Fitting a nanobody to the strands of Sm D2

A protein surface built from β-strands poses a mixed chemical problem: greasy side chains lie beside charged ones, and a binder has to cover the first without stranding the second away from water. Here that surface belongs to probable small nuclear ribonucleoprotein Sm D2 from Ecdysozoa, and the binder is a 123-residue nanobody.

The target sequence: MSAQAKPRSEMTAEELAAKEDEEFNVGPLSILTNSVKNNHQVLINCRNNKKLLGRVKAFDRHCNMVLENVKEMWTEVPKTGKGKKKAKSVAKDRFISKMFLRGDSVILVVKNPLAQAE

The starting nanobody: EVQLVESGGGLVQPGGSLTLSCAASGFTFSNYFMAWYRQAPGKKRELVAYIFPTGSGEYMDSVKGRFTISRDNAKNSVYLQMNSLRAEDTAVYYCAKSKYPLSGGGALDFGYWGQGTLVTVSS

Here is the predicted structure of the unmutated complex.
């Protein structure tokens, strides 16, 4: 595409498609595009202190995602209730077969270091 | 100071089994991901398996079904049970600790390693 940006109202359908393709394949969203293309797991840090390890089925420019086969992980500090010493944090996880994740909950996305490129 | 001490390596025949152990100290063990890496002669160090604070393991494809990573948070220890060993499993095995705890905002990076323990699979 040219170095000088054109207003969107002046772009042809082909020019708009090329700009969108660059956004998803070259821009910051490309990590998600590669995950979908290669069916790789990603690890996602969420604002609610949960981490998700799962496969990205689909996503949009706002990082809203459909994830499959998700291992959700977090820590909890149990309430002692007994006036004893401070309880230690406990790690928890659960399996979620499919989920929608709002993009505004996403802090960080990384490829699972054990994912194979195929 | 973070210390990771591997043990349990040795010479084993193909098809045999070994259990590697890693004793950890200097950090709140139960909060961190742990991993096993290996480095074969003339090759780059590679990630073999990692384990969540919850005890769930993830494995490289070539060891799935043969190796099991586990942890005992009460003993600050991580283990690698290696079954059906093959010649290509010959390597120095390293215990590793993630840089960030599960509750941290950082990426899953393994930044601390032990000295390693040698596993030789040979007839």

Every structure and outcome here is computed rather than measured. Each candidate makes one or two swaps in the working design, the best version so far. Residues are numbered sequentially along each chain, not by an antibody scheme.

The first candidate is L102->K/A107->I, in the nanobody's CDR3 loop. L102 lies against target K51, M73, W74 and T75 and makes a backbone hydrogen bond to K51, while A107 grazes target L108 and V110. Is the predicted effect on affinity enhancing, neutral or detrimental? Detrimental. No reliable bound arrangement emerges. Putting a charge in leucine's largely nonpolar spot may be the cost, though either swap could be responsible.

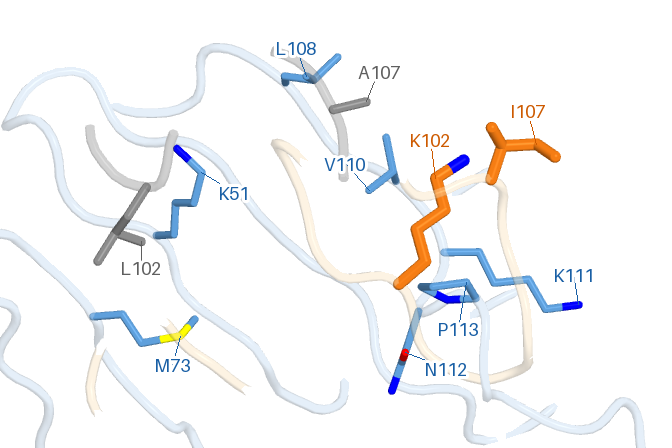
L102->K/A107->I laid onto the earlier pose near target K51, M73, L108 and V110, with old side chains gray, new ones orange and target residues blue. These views use one predicted model apiece and draw its polar contacts as dashes; the text counts only contacts that most of the models share.

In CDR2, F52 rests on target K71 and M73. Is predicted binding lower or higher after F52->M? Higher, and the swap joins the working design. Methionine keeps both partners. Binder F33 now meets target M73 and binder A107 settles on target V110, although binder N31 loses its hydrogen bond to target S89. A flexible chain in place of a rigid ring may let the surfaces fit more closely.

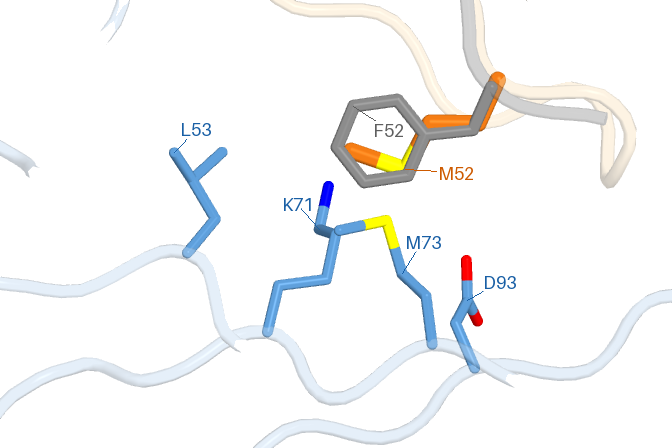
F52->M beside target L53, K71, M73 and D93.

M52->L/Y59->I changes that methionine, along with a tyrosine that only brushes target L114. True or false: the pair is expected to cost binding. True, and by a lot. The model finds no convincing placement. Branched leucine may fit poorly against target K71 and M73, but its effect cannot be separated from the loss of tyrosine.

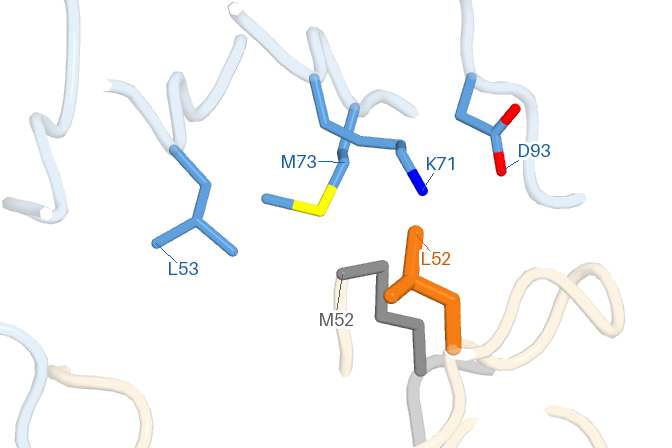
M52->L beside target L53, K71, M73 and D93.

F33->M replaces the CDR1 ring that leans on target M73. Is this candidate predicted to bind more tightly than the working design? No, far more weakly, and its position on the target becomes uncertain. The exchange that helps at binder position 52 hurts here, perhaps because this spot needs a broad, rigid side chain.

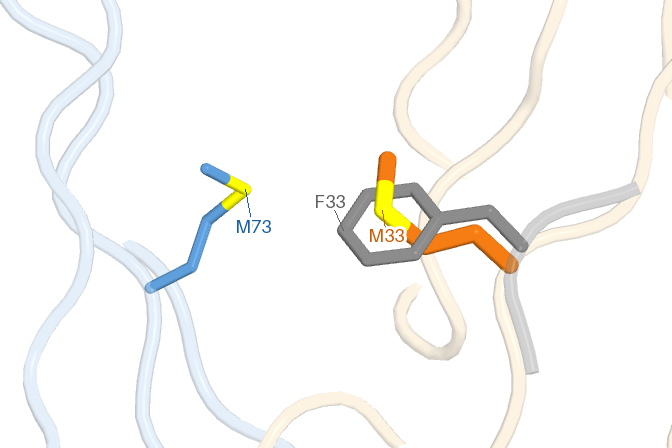
F33->M next to target M73.

Binder P53 skims target A91, while T54 sits against target A91, K92 and D93 and hydrogen-bonds to D93. Is P53->T/T54->K likely to reinforce the interaction? No, it is predicted to undermine it severely. There are no trustworthy new contacts to inspect, but removing proline may loosen the loop, and lysine is a poor mimic of threonine's short hydroxyl-bearing side chain.

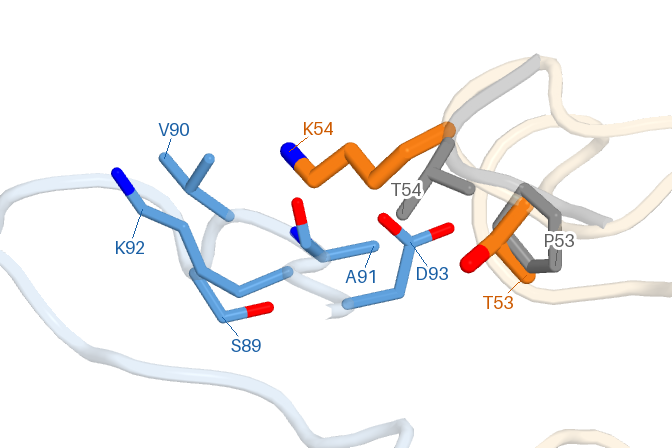
P53->T/T54->K laid onto the earlier pose near target A91, K92 and D93.

M52->Q/P53->M alters the binder's contact with target K71 and M73 and its light touch on A91. Is the modelled effect enhancing, neutral or detrimental? Strongly detrimental, with no well-defined complex. Glutamine is about as long as methionine but more polar, which may suit this patch badly. Losing the proline could matter as well.

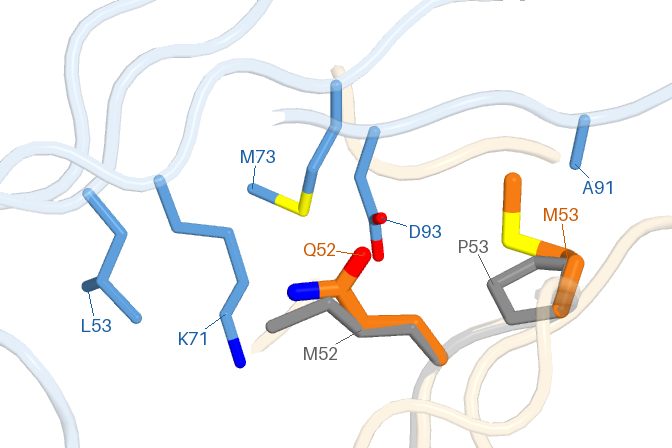
M52->Q/P53->M laid onto the earlier pose near target K71, M73, A91 and D93.

Back in CDR3, A107 touches target V110. Is predicted binding lower or higher after A107->P? Neither; it is essentially the same, so alanine stays. Proline reaches target L108 as well as V110, which suggests room for a small ring but little reward for it.

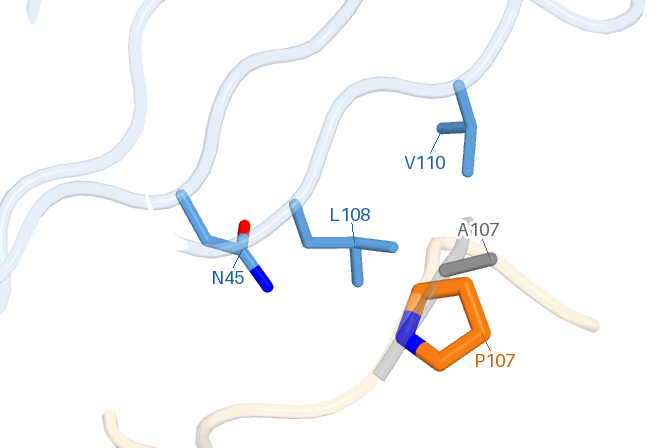
A107->P beside target N45, L108 and V110.

N31->D changes a CDR1 residue that now has no lasting contact with the target. True or false: it costs predicted binding. False; the candidate gains, and becomes the working design. Aspartate makes no steady contact either, so contacts do not explain the result. Longer-range attraction to this lysine-rich target is one possibility.

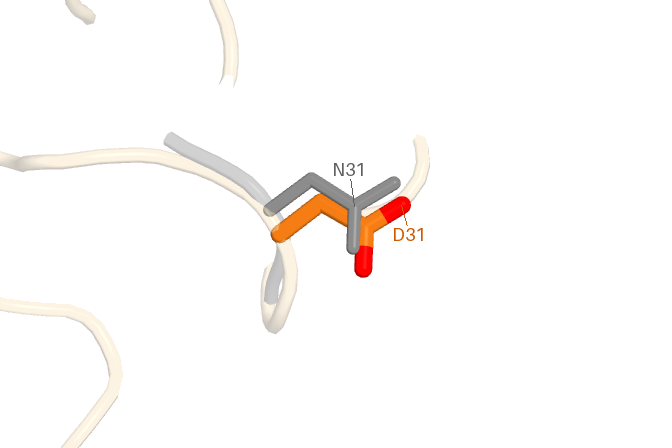
N31->D, with no target residue close enough to be drawn.

P53->L/T54->H replaces the binder's proline near target A91 and its threonine bonded to target D93. Is tighter binding expected? No, much weaker binding, and the model cannot settle on a placement. Both candidates that change these two residues together fare poorly, consistent with a compact turn that tolerates little added bulk, though neither residue is tested alone.

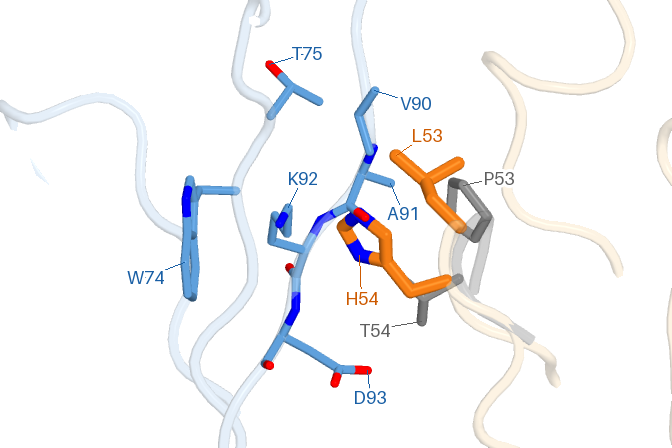
P53->L/T54->H laid onto the earlier pose near target W74, T75, A91, K92 and D93.

Binder E58 lies on target L53 and forms a salt bridge with target K71. Is E58->W likely to reinforce the interaction? No, the prediction is weaker binding. Tryptophan hydrogen-bonds to target Q41 and covers target L53 and L114, but the salt bridge goes, as does binder L102's contact with target W74. The added surface apparently fails to repay those losses.

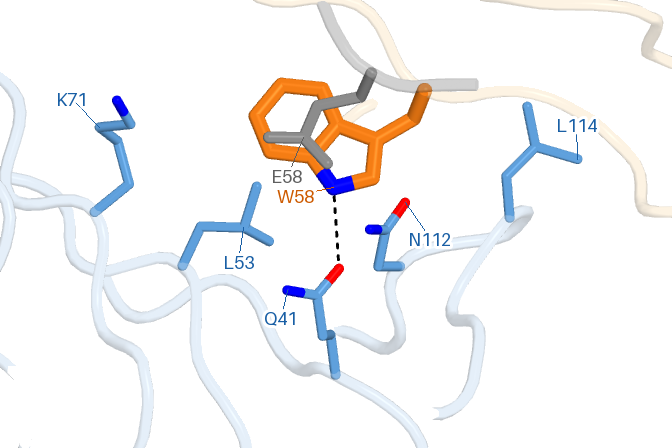
E58->W among target Q41, L53, K71, N112 and L114.

S103->L enlarges a CDR3 residue that just reaches target T75. Is the computed effect enhancing, neutral or detrimental? Detrimental by a wide margin, leaving no dependable picture of the complex. A small polar residue may matter more to this loop's shape than its slight contact suggests.

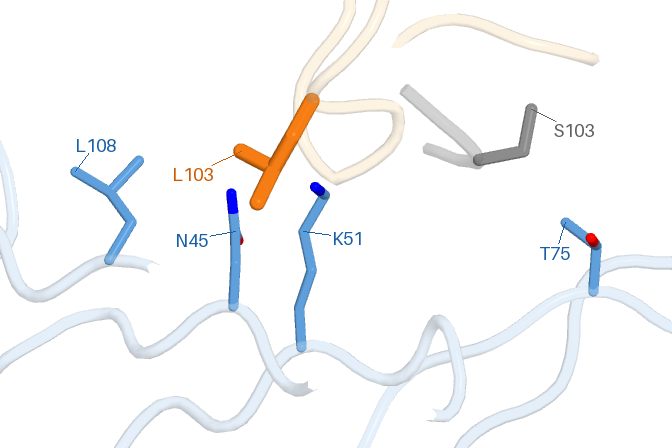
S103->L laid onto the earlier pose near target N45, K51, T75 and L108.

Binder G106 hydrogen-bonds through its backbone to target N45. Is predicted binding lower or higher after G106->A? Lower. Alanine loses that bond and only grazes target N45, L108 and V110. Binder D31, A107 and L108 pick up contacts with target S89, K51 and L43, respectively, but binder F33 leaves M73, L102 leaves A91 and E58 loses its salt bridge. One methyl group seems to shift the whole fit.

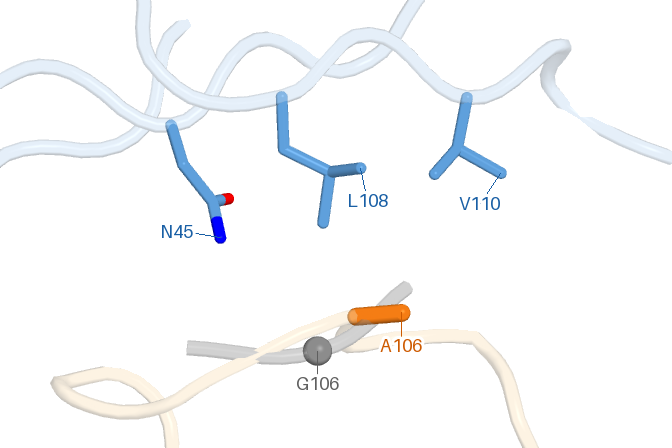
G106->A beside target N45, L108 and V110.

S103->F/A107->G changes the binder's serine near target T75 and its alanine on target V110. Does this candidate bind more tightly in the model? No, binding is weaker. Phenylalanine presses against T75, but glycine gives up V110 and hardly reaches target L108, while binder L102 loses target W74. Bulk at one position, extra flexibility at the other, or both may unsettle the loop.

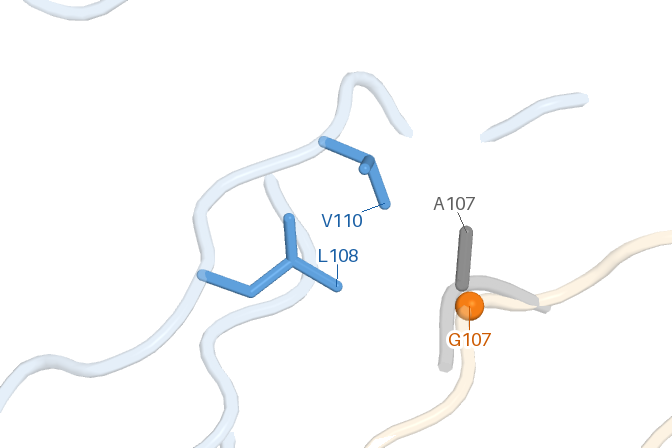
A107->G beside target L108 and V110.

Binder Y100 has no steady partner on the target, while G106 has its backbone bond to target N45. Is Y100->E/G106->N likely to reinforce the interaction? Yes, predicted binding improves, and both swaps are carried forward. Asparagine trades the bond for contact with target V110, which binder A107 releases, and binder L108 gains contact with target L43. Glycine is therefore not essential at 106. E100 finds no steady partner but may help through its charge; neither swap can take the credit alone.

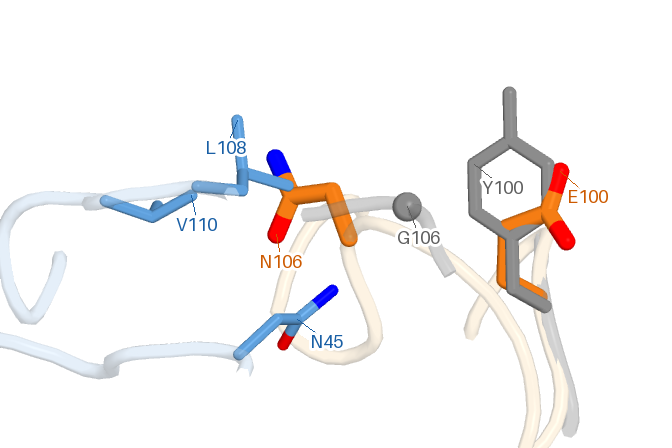
Y100->E/G106->N with target N45, L108 and V110.

Binder S103 now brushes target K51 and T75, and G105 makes a backbone hydrogen bond to target N45. True or false: S103->F/G105->R is expected to cost binding. True, and the loss is large. Phenylalanine spreads over target K50, K51, W74 and T75, arginine keeps the backbone bond, and binder G57 gains one to target K71. Yet binder F33 and L102 both leave target M73, and L102 also leaves T75. The new contacts probably displace more valuable ones.

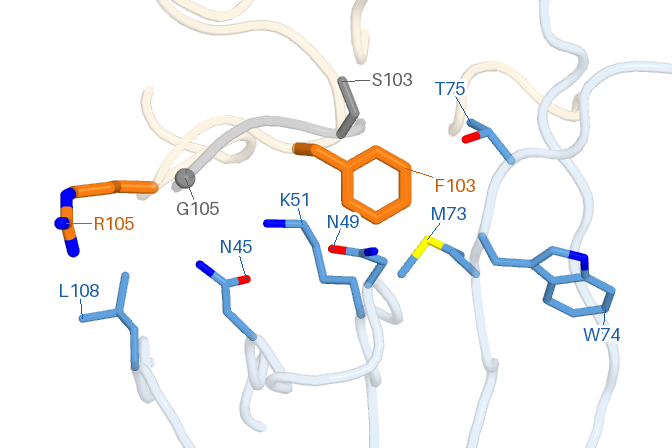
S103->F/G105->R among target N45, K51, M73, W74 and T75.

The best design overall carries N31->D/F52->M/Y100->E/G106->N. Its predicted binding is far better than the starting nanobody's, with moderate confidence in the modelled interface.

Its sequence: EVQLVESGGGLVQPGGSLTLSCAASGFTFSDYFMAWYRQAPGKKRELVAYIMPTGSGEYMDSVKGRFTISRDNAKNSVYLQMNSLRAEDTAVYYCAKSKEPLSGGNALDFGYWGQGTLVTVSS

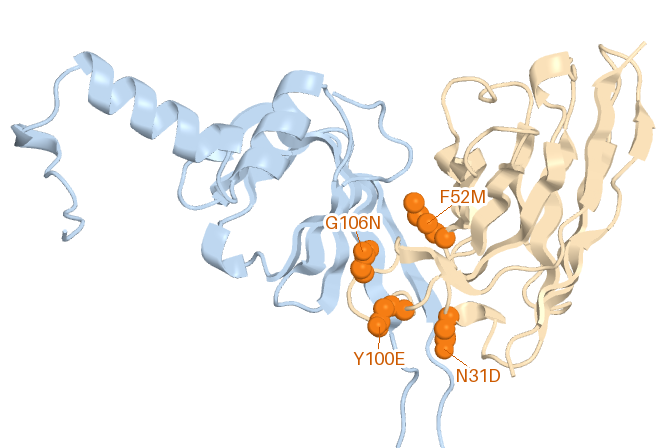
The whole final complex, with the target pale blue, the binder pale orange and side chains that differ from the start as orange spheres.

The predictions favor a binder that surrounds target M73 with nonpolar side chains: an aromatic ring at 33, a flexible methionine at 52 and leucine at 102. Beside these, the short hydroxyl-bearing T54 and S56 hydrogen-bond to target D93, and the CDR3 backbone at 102, 104 and 105 bonds to target K51 and N45. Binder N106 and L108 cover target V110 and L43, while binder L47 and Y50, neither of them varied, hold the target loop from N112 to L114.

Acidic residues at binder positions 31, 58 and possibly 100 are also favored, although none forms a salt bridge in the final model. Position 107 accepts alanine or proline. The changes to avoid are bulky side chains at 103, replacing P53 and T54 together, and any added contact that comes at the expense of the packing around target M73.